# Questions to a Cas2 binder: which side chains suit this site?

Target, CRISPR-associated protein Cas2 from Bacteroidota: MTIYTISYDLSNPGRDYDSLSNAIKSYGNWWHQSGSVWIIASINTNSASIRDYLKQFIDSNDKLFVAKLHGEWAGYGFTKEEYDWMKSKKW

Starting binder, an antibody Fv with a heavy chain (HC) and a light chain (LC): VH: QVQLVESGGGLVKPGGSLRLSCAASGFTISDHYMSWVRQAPGKGLEWVGRIQSKAAGGTTDYAAPVKGRFTFSRDDSKNTLYLQMSSLKTEDTALYYCTTKLGAYTGVEKELSYWGQGTLVTVSS VL: DIQMTQSPSSLSASVGDRVTITCRASQSIYRLLNWYQQKPGKAPKFLIYAASILGGGVPSRFRGSGSGTDFTLTISSLQPEDFATYYCQQTVRVPRTFGQGTKVEIK

Predicted complex (target, then binder):
Amino acid sequence: MTIYTISYDLSNPGRDYDSLSNAIKSYGNWWHQSGSVWIIASINTNSASIRDYLKQFIDSNDKLFVAKLHGEWAGYGFTKEEYDWMKSKKW
Amino acid sequence: QVQLVESGGGLVKPGGSLRLSCAASGFTISDHYMSWVRQAPGKGLEWVGRIQSKAAGGTTDYAAPVKGRFTFSRDDSKNTLYLQMSSLKTEDTALYYCTTKLGAYTGVEKELSYWGQGTLVTVSS
Amino acid sequence: DIQMTQSPSSLSASVGDRVTITCRASQSIYRLLNWYQQKPGKAPKFLIYAASILGGGVPSRFRGSGSGTDFTLTISSLQPEDFATYYCQQTVRVPRTFGQGTKVEIK
């Protein structure tokens, strides 16, 4: 199982954010870390495949970044449930 | 406790107007995607429209049969969603629900759907 | 708009039966499909998102599957409380269209 961060910058206020959220949630193992940042855990995929899938839910002027995480992390101000989700990931 | 309570339904003549309210408690409506769904007597569910969270720009979308006649708005100070209906037609007769999904920062926290009890709109001459 | 077609429109079954309901989209919706249960006089209850992921408090006898255009909801062993009308809804784009519903009745 591999852990990815997904971040985006959607430039149009009329953009359907919920469709993009639904697409990210369809990976099944997700953390909506902040408004435009998600962490997902998935198998049999890579950053380019995730980007190519999710870009179908954004416009050509939007920004989307997907990166694989390598295990070291630190956070501040999250809930216990959010920390527990991240702590439960086997790297 | 999360609760949604619709009100403002009633009998109205074709061409008339009506404003429905959805009062929310237990969460802040401006933080969430909110929808209206209607159900004509004895019929299936029909998506009416949605309003995005304030962070997502608060934008609205409507189903084609109601576009141009229905308008959503929020009053954050009252934690209330409104559906302004105008130029009502007999085919708008339905029980109107407001709805949202809450409770998940992560996929392990199971999402829960919240619906009001519905408010009935009858459009008839 | 994406049309959602359910089949059958109704079915009769007994407690303990395996029940399968299908939902077809007029174009690919990937896995972005919800299922809802509605009993008479009650608001709909959320069952499944993303085709197969159970909502909170939903019994494990409910299972969703499918991707693209063809989806199924399966109840592995029908219980008395499962007699209801079931709706699919696509969540890939607005308008978030529903299927016409499938009524599951006691035989």

Residues are numbered sequentially along each chain. Structures and outcomes alike are computed by structure prediction, not measured, so real binding remains unknown.

## The site

What does the binder face? On the target, a loop (P13 to D16) runs into a helix (Y17 to S26). Beside them lie a strand (N29 to Q33), a helical patch (Y53, Q56, F57) and an acidic stretch with a tryptophan (E81, E82, D84, W85).

How does the starting model sit there? HC R50 forms a salt bridge with target D16, and LC R96 does so with D16 and D18. CDR-H3 pairs with the strand through backbone hydrogen bonds to W30 and H32. LC Y30 and L32 cover the helices around F57.

The parent is the best design so far, and each variant is compared with it.

## LC R93D

What if R93 in CDR-L3, which lightly touches target D16 and S19, becomes an acid?

Result: The variant underperforms the parent by a wide margin in silico, and the parent stays. D93 keeps no steady contact and the whole pose shifts. HC Y33, R50 and Q52 lose their contacts with D18, D16 and R15, while new CDR-H3 backbone bonds to E81 don't compensate. A negative charge near D16 is the likely problem.

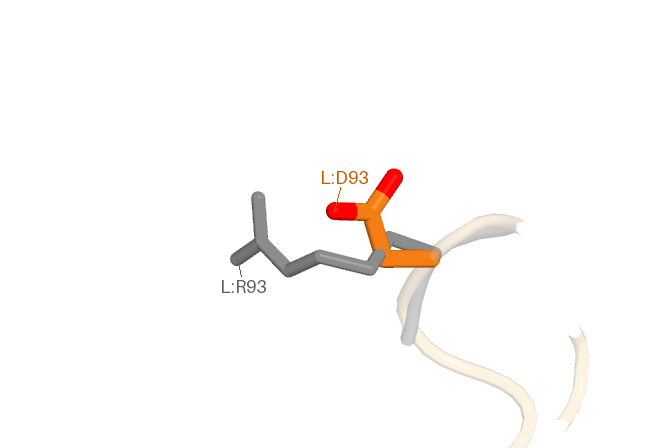
LC R93D, with the old side chain gray and the new one orange; no target residue is close enough to be drawn. Here and below, any dashes link polar atoms that lie close in one sampled model; the text follows the consensus of the predictions, so the two can differ.

## HC T106I

Can a larger, greasier residue help at T106 in CDR-H3, which packs against target W31 and W85?

Result: The variant ranks level with the parent, which is kept. I106 holds both tryptophans and adds contact with E81 and E82, while HC E109 moves out of contact with E81. The extra contact is perhaps worth little because a nonpolar side chain gains little from acids.

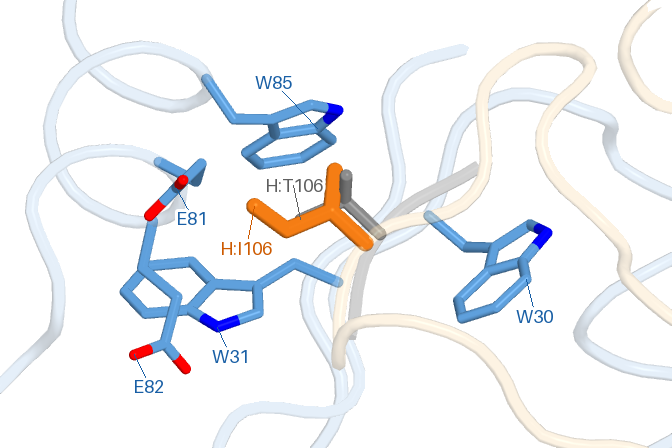
HC T106I beside target W31, E81, E82 and W85.

## LC V92I

Does one more carbon matter at V92 in CDR-L3, which packs on target F57?

Result: No real change in the modelled interface, so the parent remains. I92 keeps the packing on F57 and the backbone hydrogen bond to S19, though LC Y30 loses its own contact with F57. Two nonpolar side chains of similar size probably do the same job here.

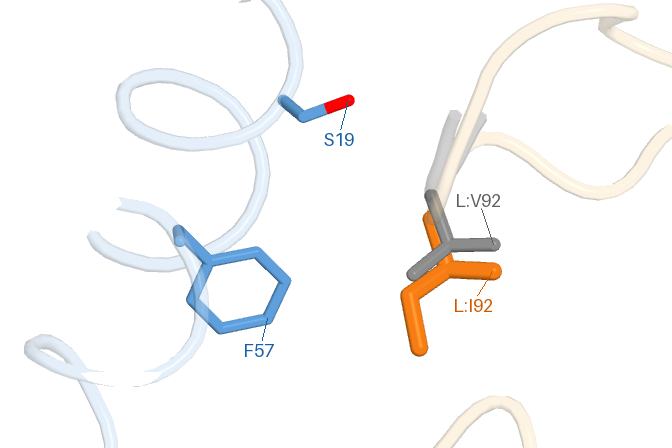
LC V92I beside target S19 and F57.

## HC A56N, Y105K and V108L

What do three swaps do together: A56N in CDR-H2, near target Y17, with Y105K and V108L in CDR-H3, near E82 and W85?

Result: The variant outperforms the parent and becomes the new parent, carrying all three swaps. Each residue keeps its old partner: N56 on Y17, K105 on E82, L108 on W85. A lysine beside acidic E82 is a plausible benefit, but the three swaps are not separated, so none can take the credit.

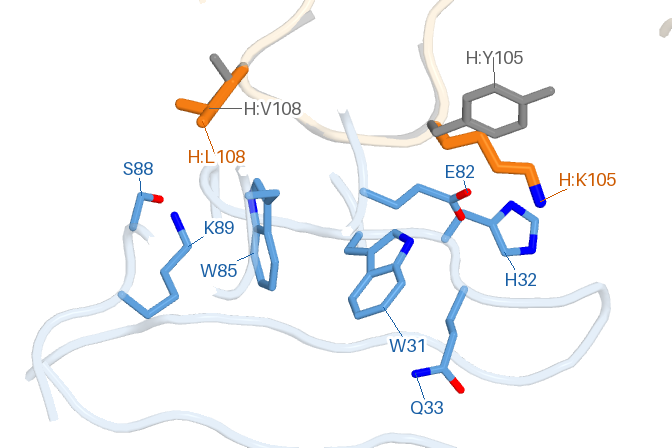
HC Y105K and V108L near target H32, E82 and W85.

## HC L108T, LC Y49A and LC R96L

How does the interface fare with three smaller or uncharged side chains: L108T in CDR-H3, Y49A in the light-chain framework and R96L in CDR-L3?

Result: The modelled interface deteriorates severely, and the parent stays. T108 only grazes target W85, A49 loses the contacts with K25 and W30, and L96 gives up the salt bridge with D16 and the hydrogen bond to S19. HC Q52 also loses its bonds to the backbone of R15 and Y17. Lost charge pairing and lost bulk probably both contribute, in unknown shares.

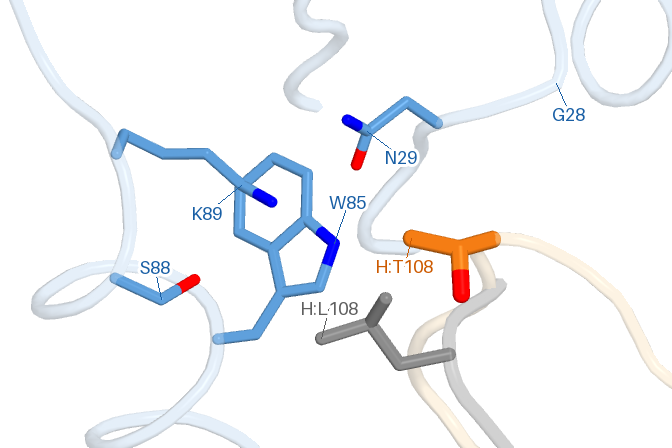
HC L108T near target N29, W85 and K89.

## HC Q52K

Would a positive charge serve better at Q52 in CDR-H2, whose side chain bonds to the backbone of target R15 and Y17?

Result: The variant ranks lower than the parent, which is retained. K52 packs on D16 but loses both backbone hydrogen bonds, and HC N56 drops its contact with Y17. Being near an acid apparently doesn't make up for the lost polar contacts.

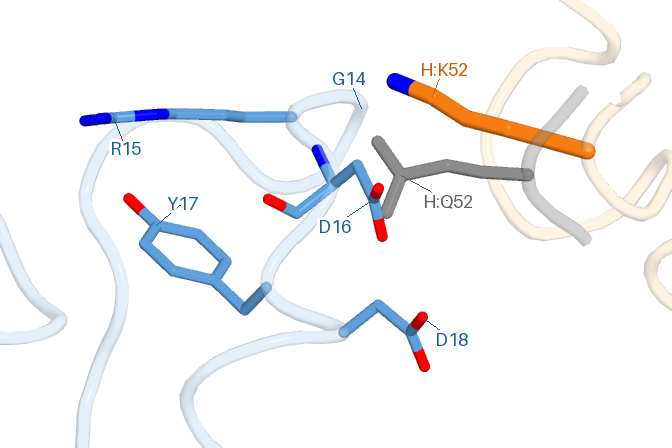
HC Q52K beside target R15, D16 and Y17.

## LC L32I

Does the shape of the nonpolar side chain matter at L32 in CDR-L1, which packs on target N22, A23 and F57?

Result: The variant is on a par with the parent, which holds its place. I32 touches the same three residues. LC T91 gains a hydrogen bond to N22, while LC Y30 loses packing on Q56. Equal size and greasiness likely explain the tie.

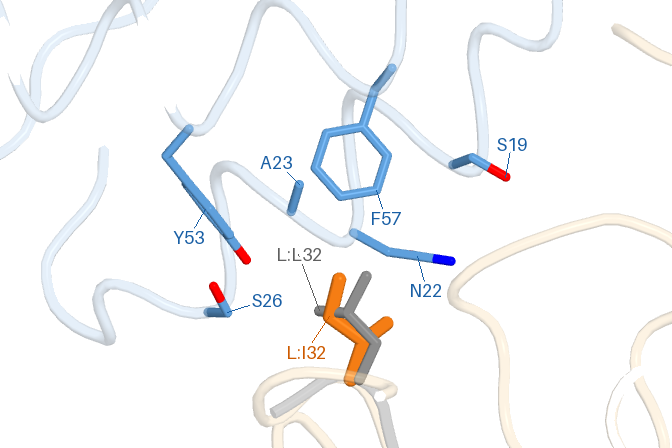
LC L32I beside target N22, A23 and F57.

## HC Y33H, HC K105E and LC I53R

What follows from Y33H in CDR-H1, K105E in CDR-H3 and I53R in CDR-L2, made at once?

Result: In silico this variant underperforms, and the parent is kept. H33 still packs on target D18, and R53 gains packing on G28 and a hydrogen bond to the backbone of Y27. E105, however, loses its packing on E82 and part of its backbone pairing with H32. Like charges near E82 may be to blame, though the trio doesn't isolate that swap.

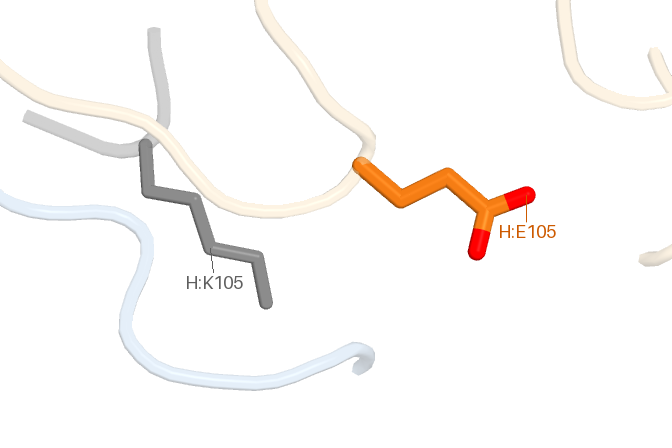
HC K105E, with the old binder laid onto the new pose; no target residue is close enough to be drawn.

## HC G107S

What can a small hydroxyl side chain add at G107 in CDR-H3, where the backbone already pairs with target W30?

Result: The modelled interface improves, and S107 joins the parent. The backbone pairing survives, while the new side chain packs on N29 and W30 and hydrogen-bonds to W85 and the backbone of W30. HC L108 also picks up contact with D84. A small polar group, where glycine has none, likely accounts for the gain.

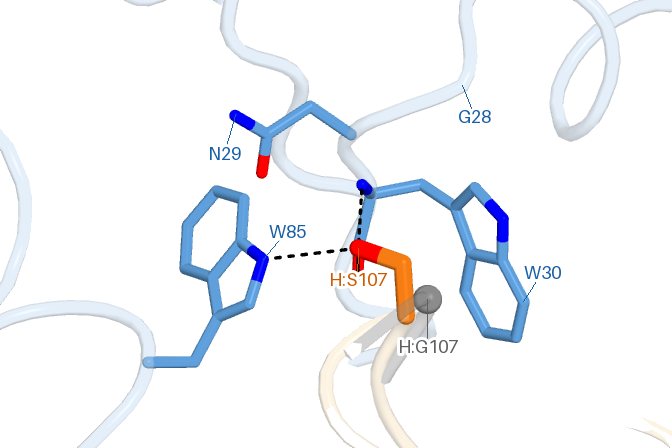
HC G107S beside target N29, W30 and W85.

## LC L32I on the new parent

Does the same CDR-L1 swap behave differently now that HC S107 is present?

Result: Again the two rank about equally, and the parent stays. I32 still packs on target N22, A23 and F57, and LC T91 again gains a hydrogen bond to N22. The repeat supports the view that either nonpolar side chain is accepted.

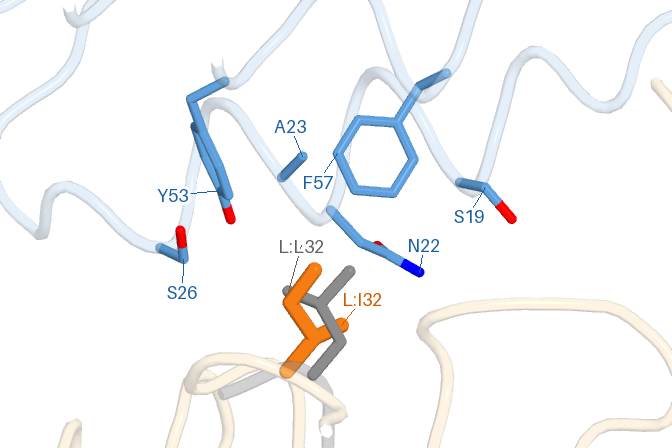
LC L32I in the S107 parent, beside target N22, A23 and F57.

## LC R31Q

Is the charge needed at R31 in CDR-L1, which only brushes target S26 in this parent?

Result: Apparently not: the ranking hardly moves, and the parent is unchanged. Q31 brushes Y53 instead. With so little contact before or after, the lost charge probably has little to act on.

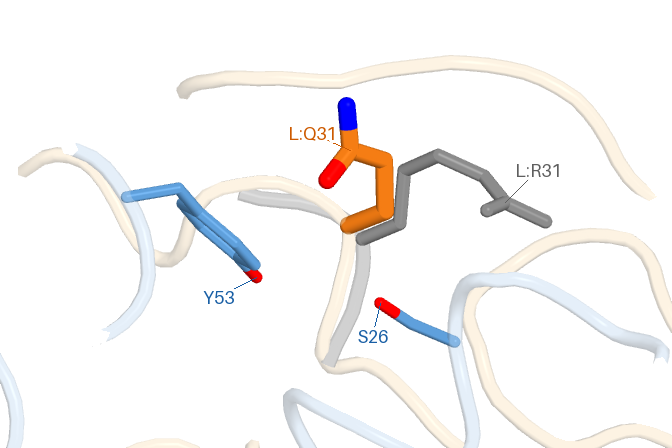
LC R31Q near target S26 and Y53.

## HC S107Y

If a small side chain fits at HC 107, what about a large aromatic one?

Result: The variant ranks lower, and S107 stays in the parent. Y107 touches more of the target, adding G28 and packing on W85, and keeps the backbone pairing with W30. It loses the side-chain hydrogen bonds to W85 and the W30 backbone, while HC T106 loses a backbone bond to E81 and HC L108 its contact with D84. Tyrosine's bulk is the likely cost.

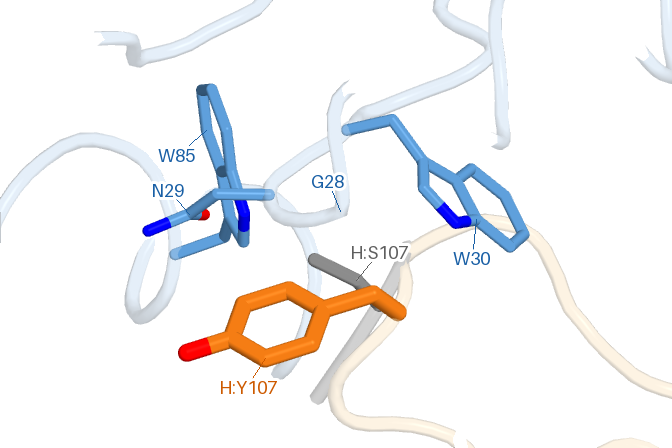
HC S107Y beside target G28, N29, W30 and W85.

## HC G57A

Does a methyl group help at G57 in CDR-H2, which lightly touches target P13?

Result: It makes no clear difference, and the parent stands. A57 now packs on P13, but one small nonpolar contact is probably too little to shift the prediction.

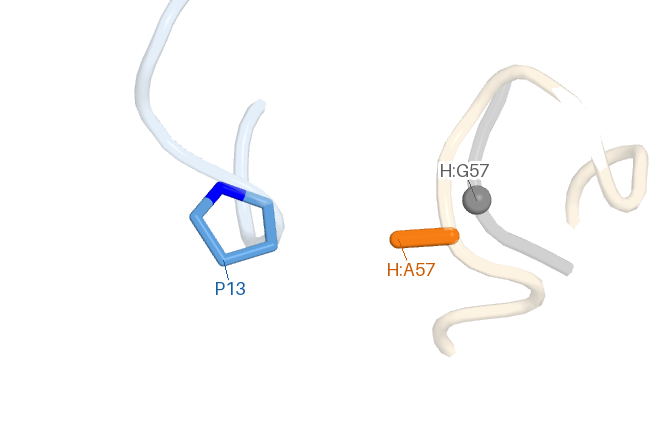
HC G57A beside target P13.

## HC S107T

Does threonine, which keeps the hydroxyl and adds a methyl, do as well as S107?

Result: Yes, about as well, though no better, so the parent keeps serine. T107 holds the bonds to target W85 and W30 and adds one to N29, and HC L108 gains contact with E81. The shared hydroxyl and modest size plausibly explain the match.

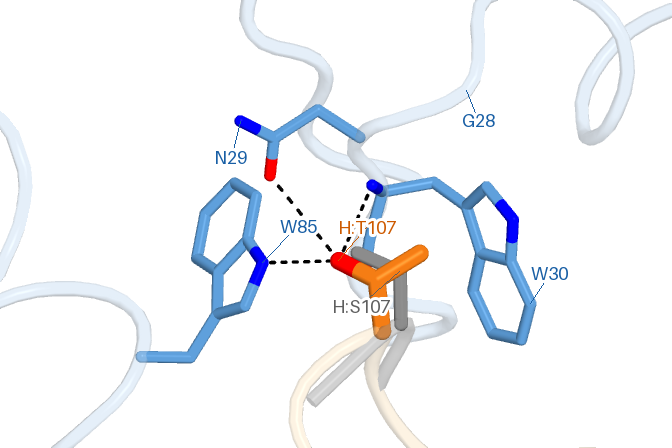
HC S107T beside target N29, W30 and W85.

## HC A104G

What happens when A104 in CDR-H3, which just reaches target W30 and E81, loses its methyl?

Result: The variant ranks higher, and G104 enters the parent. The residue's own light contacts hardly change. Nearby, HC K105 gains a backbone hydrogen bond to E81, while HC T59 loses its packing on G14. These contacts only partly explain the gain.

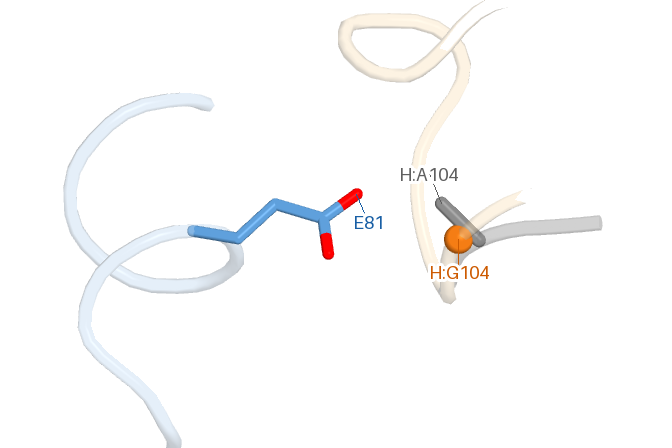
HC A104G near target E81.

## LC L32W

Can a bulky aromatic replace L32 in CDR-L1, over target N22, A23 and F57?

Result: The modelled interface deteriorates sharply, and the parent stays. W32 keeps N22 and A23 and reaches S26, but loses F57. LC R96 gains a salt bridge with D18, yet HC Y33 loses D18, HC Q52 its bond to the Y17 backbone, and LC Y30 its packing on Y53. Tryptophan is probably too large for this spot.

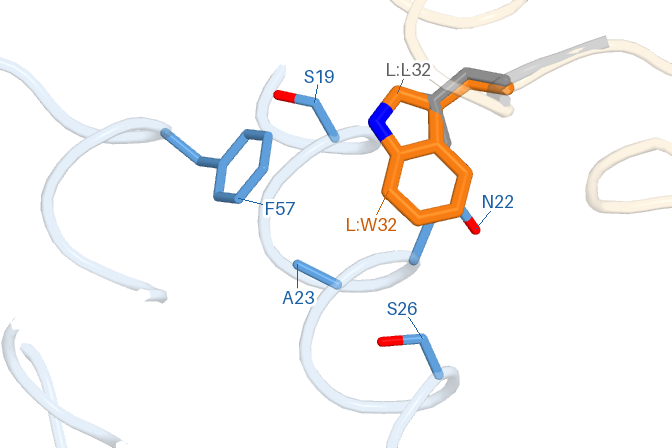
LC L32W near target N22, A23, S26 and F57, with the old binder laid onto the new pose.

## LC Y30D, I53V and R96L

How much is lost with Y30D in CDR-L1, I53V in CDR-L2 and R96L in CDR-L3 together?

Result: The variant falls below the parent, which is kept. D30 retains only target Y53, losing Q56 and F57; V53 has no steady contact; L96 loses the salt bridge with D16 and the bond to S19. Losing an aromatic ring and a positive charge likely hurts, but the shares can't be separated.

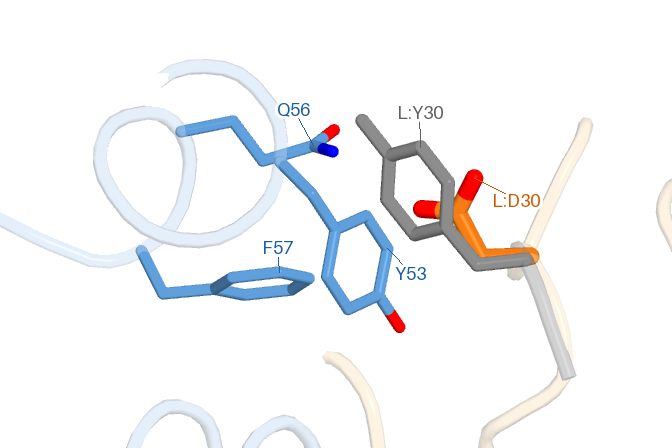
LC Y30D beside target Y53, Q56 and F57.

## HC Y33F

Does Y33 in CDR-H1, which packs on target D18, need its hydroxyl?

Result: It seems not, as the two designs rank alike and the parent remains. F33 still packs on D18, and HC T59 regains contact with G14. The aromatic ring, common to both, probably does most of the work.

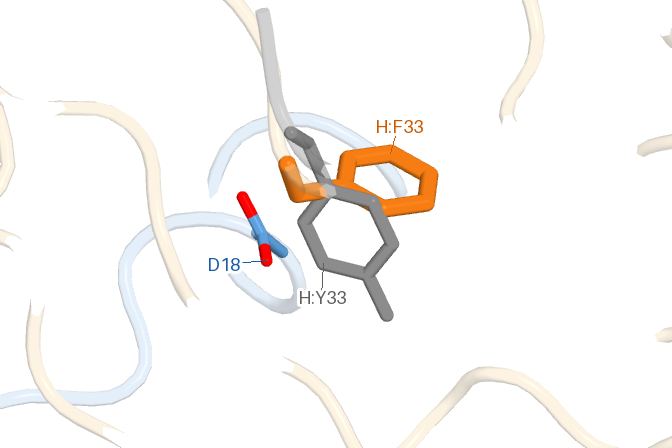
HC Y33F beside target D18.

## The best design

Which design stands at the end? It is the parent carrying HC A56N, Y105K, V108L, G107S and A104G, and it is predicted to outperform the start by a wide margin.

Final binder: VH: QVQLVESGGGLVKPGGSLRLSCAASGFTISDHYMSWVRQAPGKGLEWVGRIQSKANGGTTDYAAPVKGRFTFSRDDSKNTLYLQMSSLKTEDTALYYCTTKLGGKTSLEKELSYWGQGTLVTVSS VL: DIQMTQSPSSLSASVGDRVTITCRASQSIYRLLNWYQQKPGKAPKFLIYAASILGGGVPSRFRGSGSGTDFTLTISSLQPEDFATYYCQQTVRVPRTFGQGTKVEIK

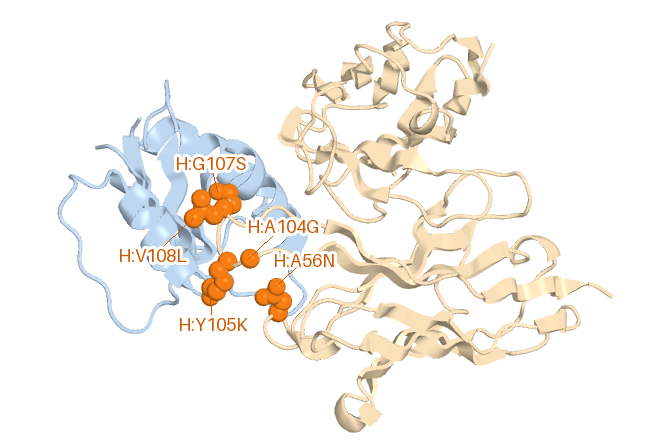
The whole final complex, with the target pale blue, the binder pale orange and side chains that differ from the start as orange spheres.

## What does this target want from a binder?

The predictions favor a CDR-H3 that pairs with the target strand at W30 and H32. At HC 107 they favor a small hydroxyl side chain: serine beats glycine, threonine matches serine, and tyrosine falls behind. Glycine is preferred to alanine at HC 104. Lysine at HC 105 and leucine at HC 108 belong to an improved trio, while glutamate and threonine there appear in weaker ones, so those preferences are likely but not isolated.

Near the acidic D16 and D18, the predictions favor keeping LC R93 away from negative charge. LC R96 and its salt bridge look valuable, though R96L is only tried alongside other swaps. HC Q52 is better left as glutamine, since lysine loses its hydrogen bonds to the target backbone. HC 33 accepts tyrosine or phenylalanine.

Over the helices, LC 32 wants a mid-sized nonpolar side chain, leucine or isoleucine, and not tryptophan. LC 92 accepts valine or isoleucine. LC Y30 and Y49 probably matter for their broad contacts, but they too are only tested in groups. HC 57, HC 106 and LC 31 tolerate the swaps tried.

What is best avoided? Acids facing the target's acidic patches, oversized aromatics in snug places, and trades that give up hydrogen bonds for looser contact.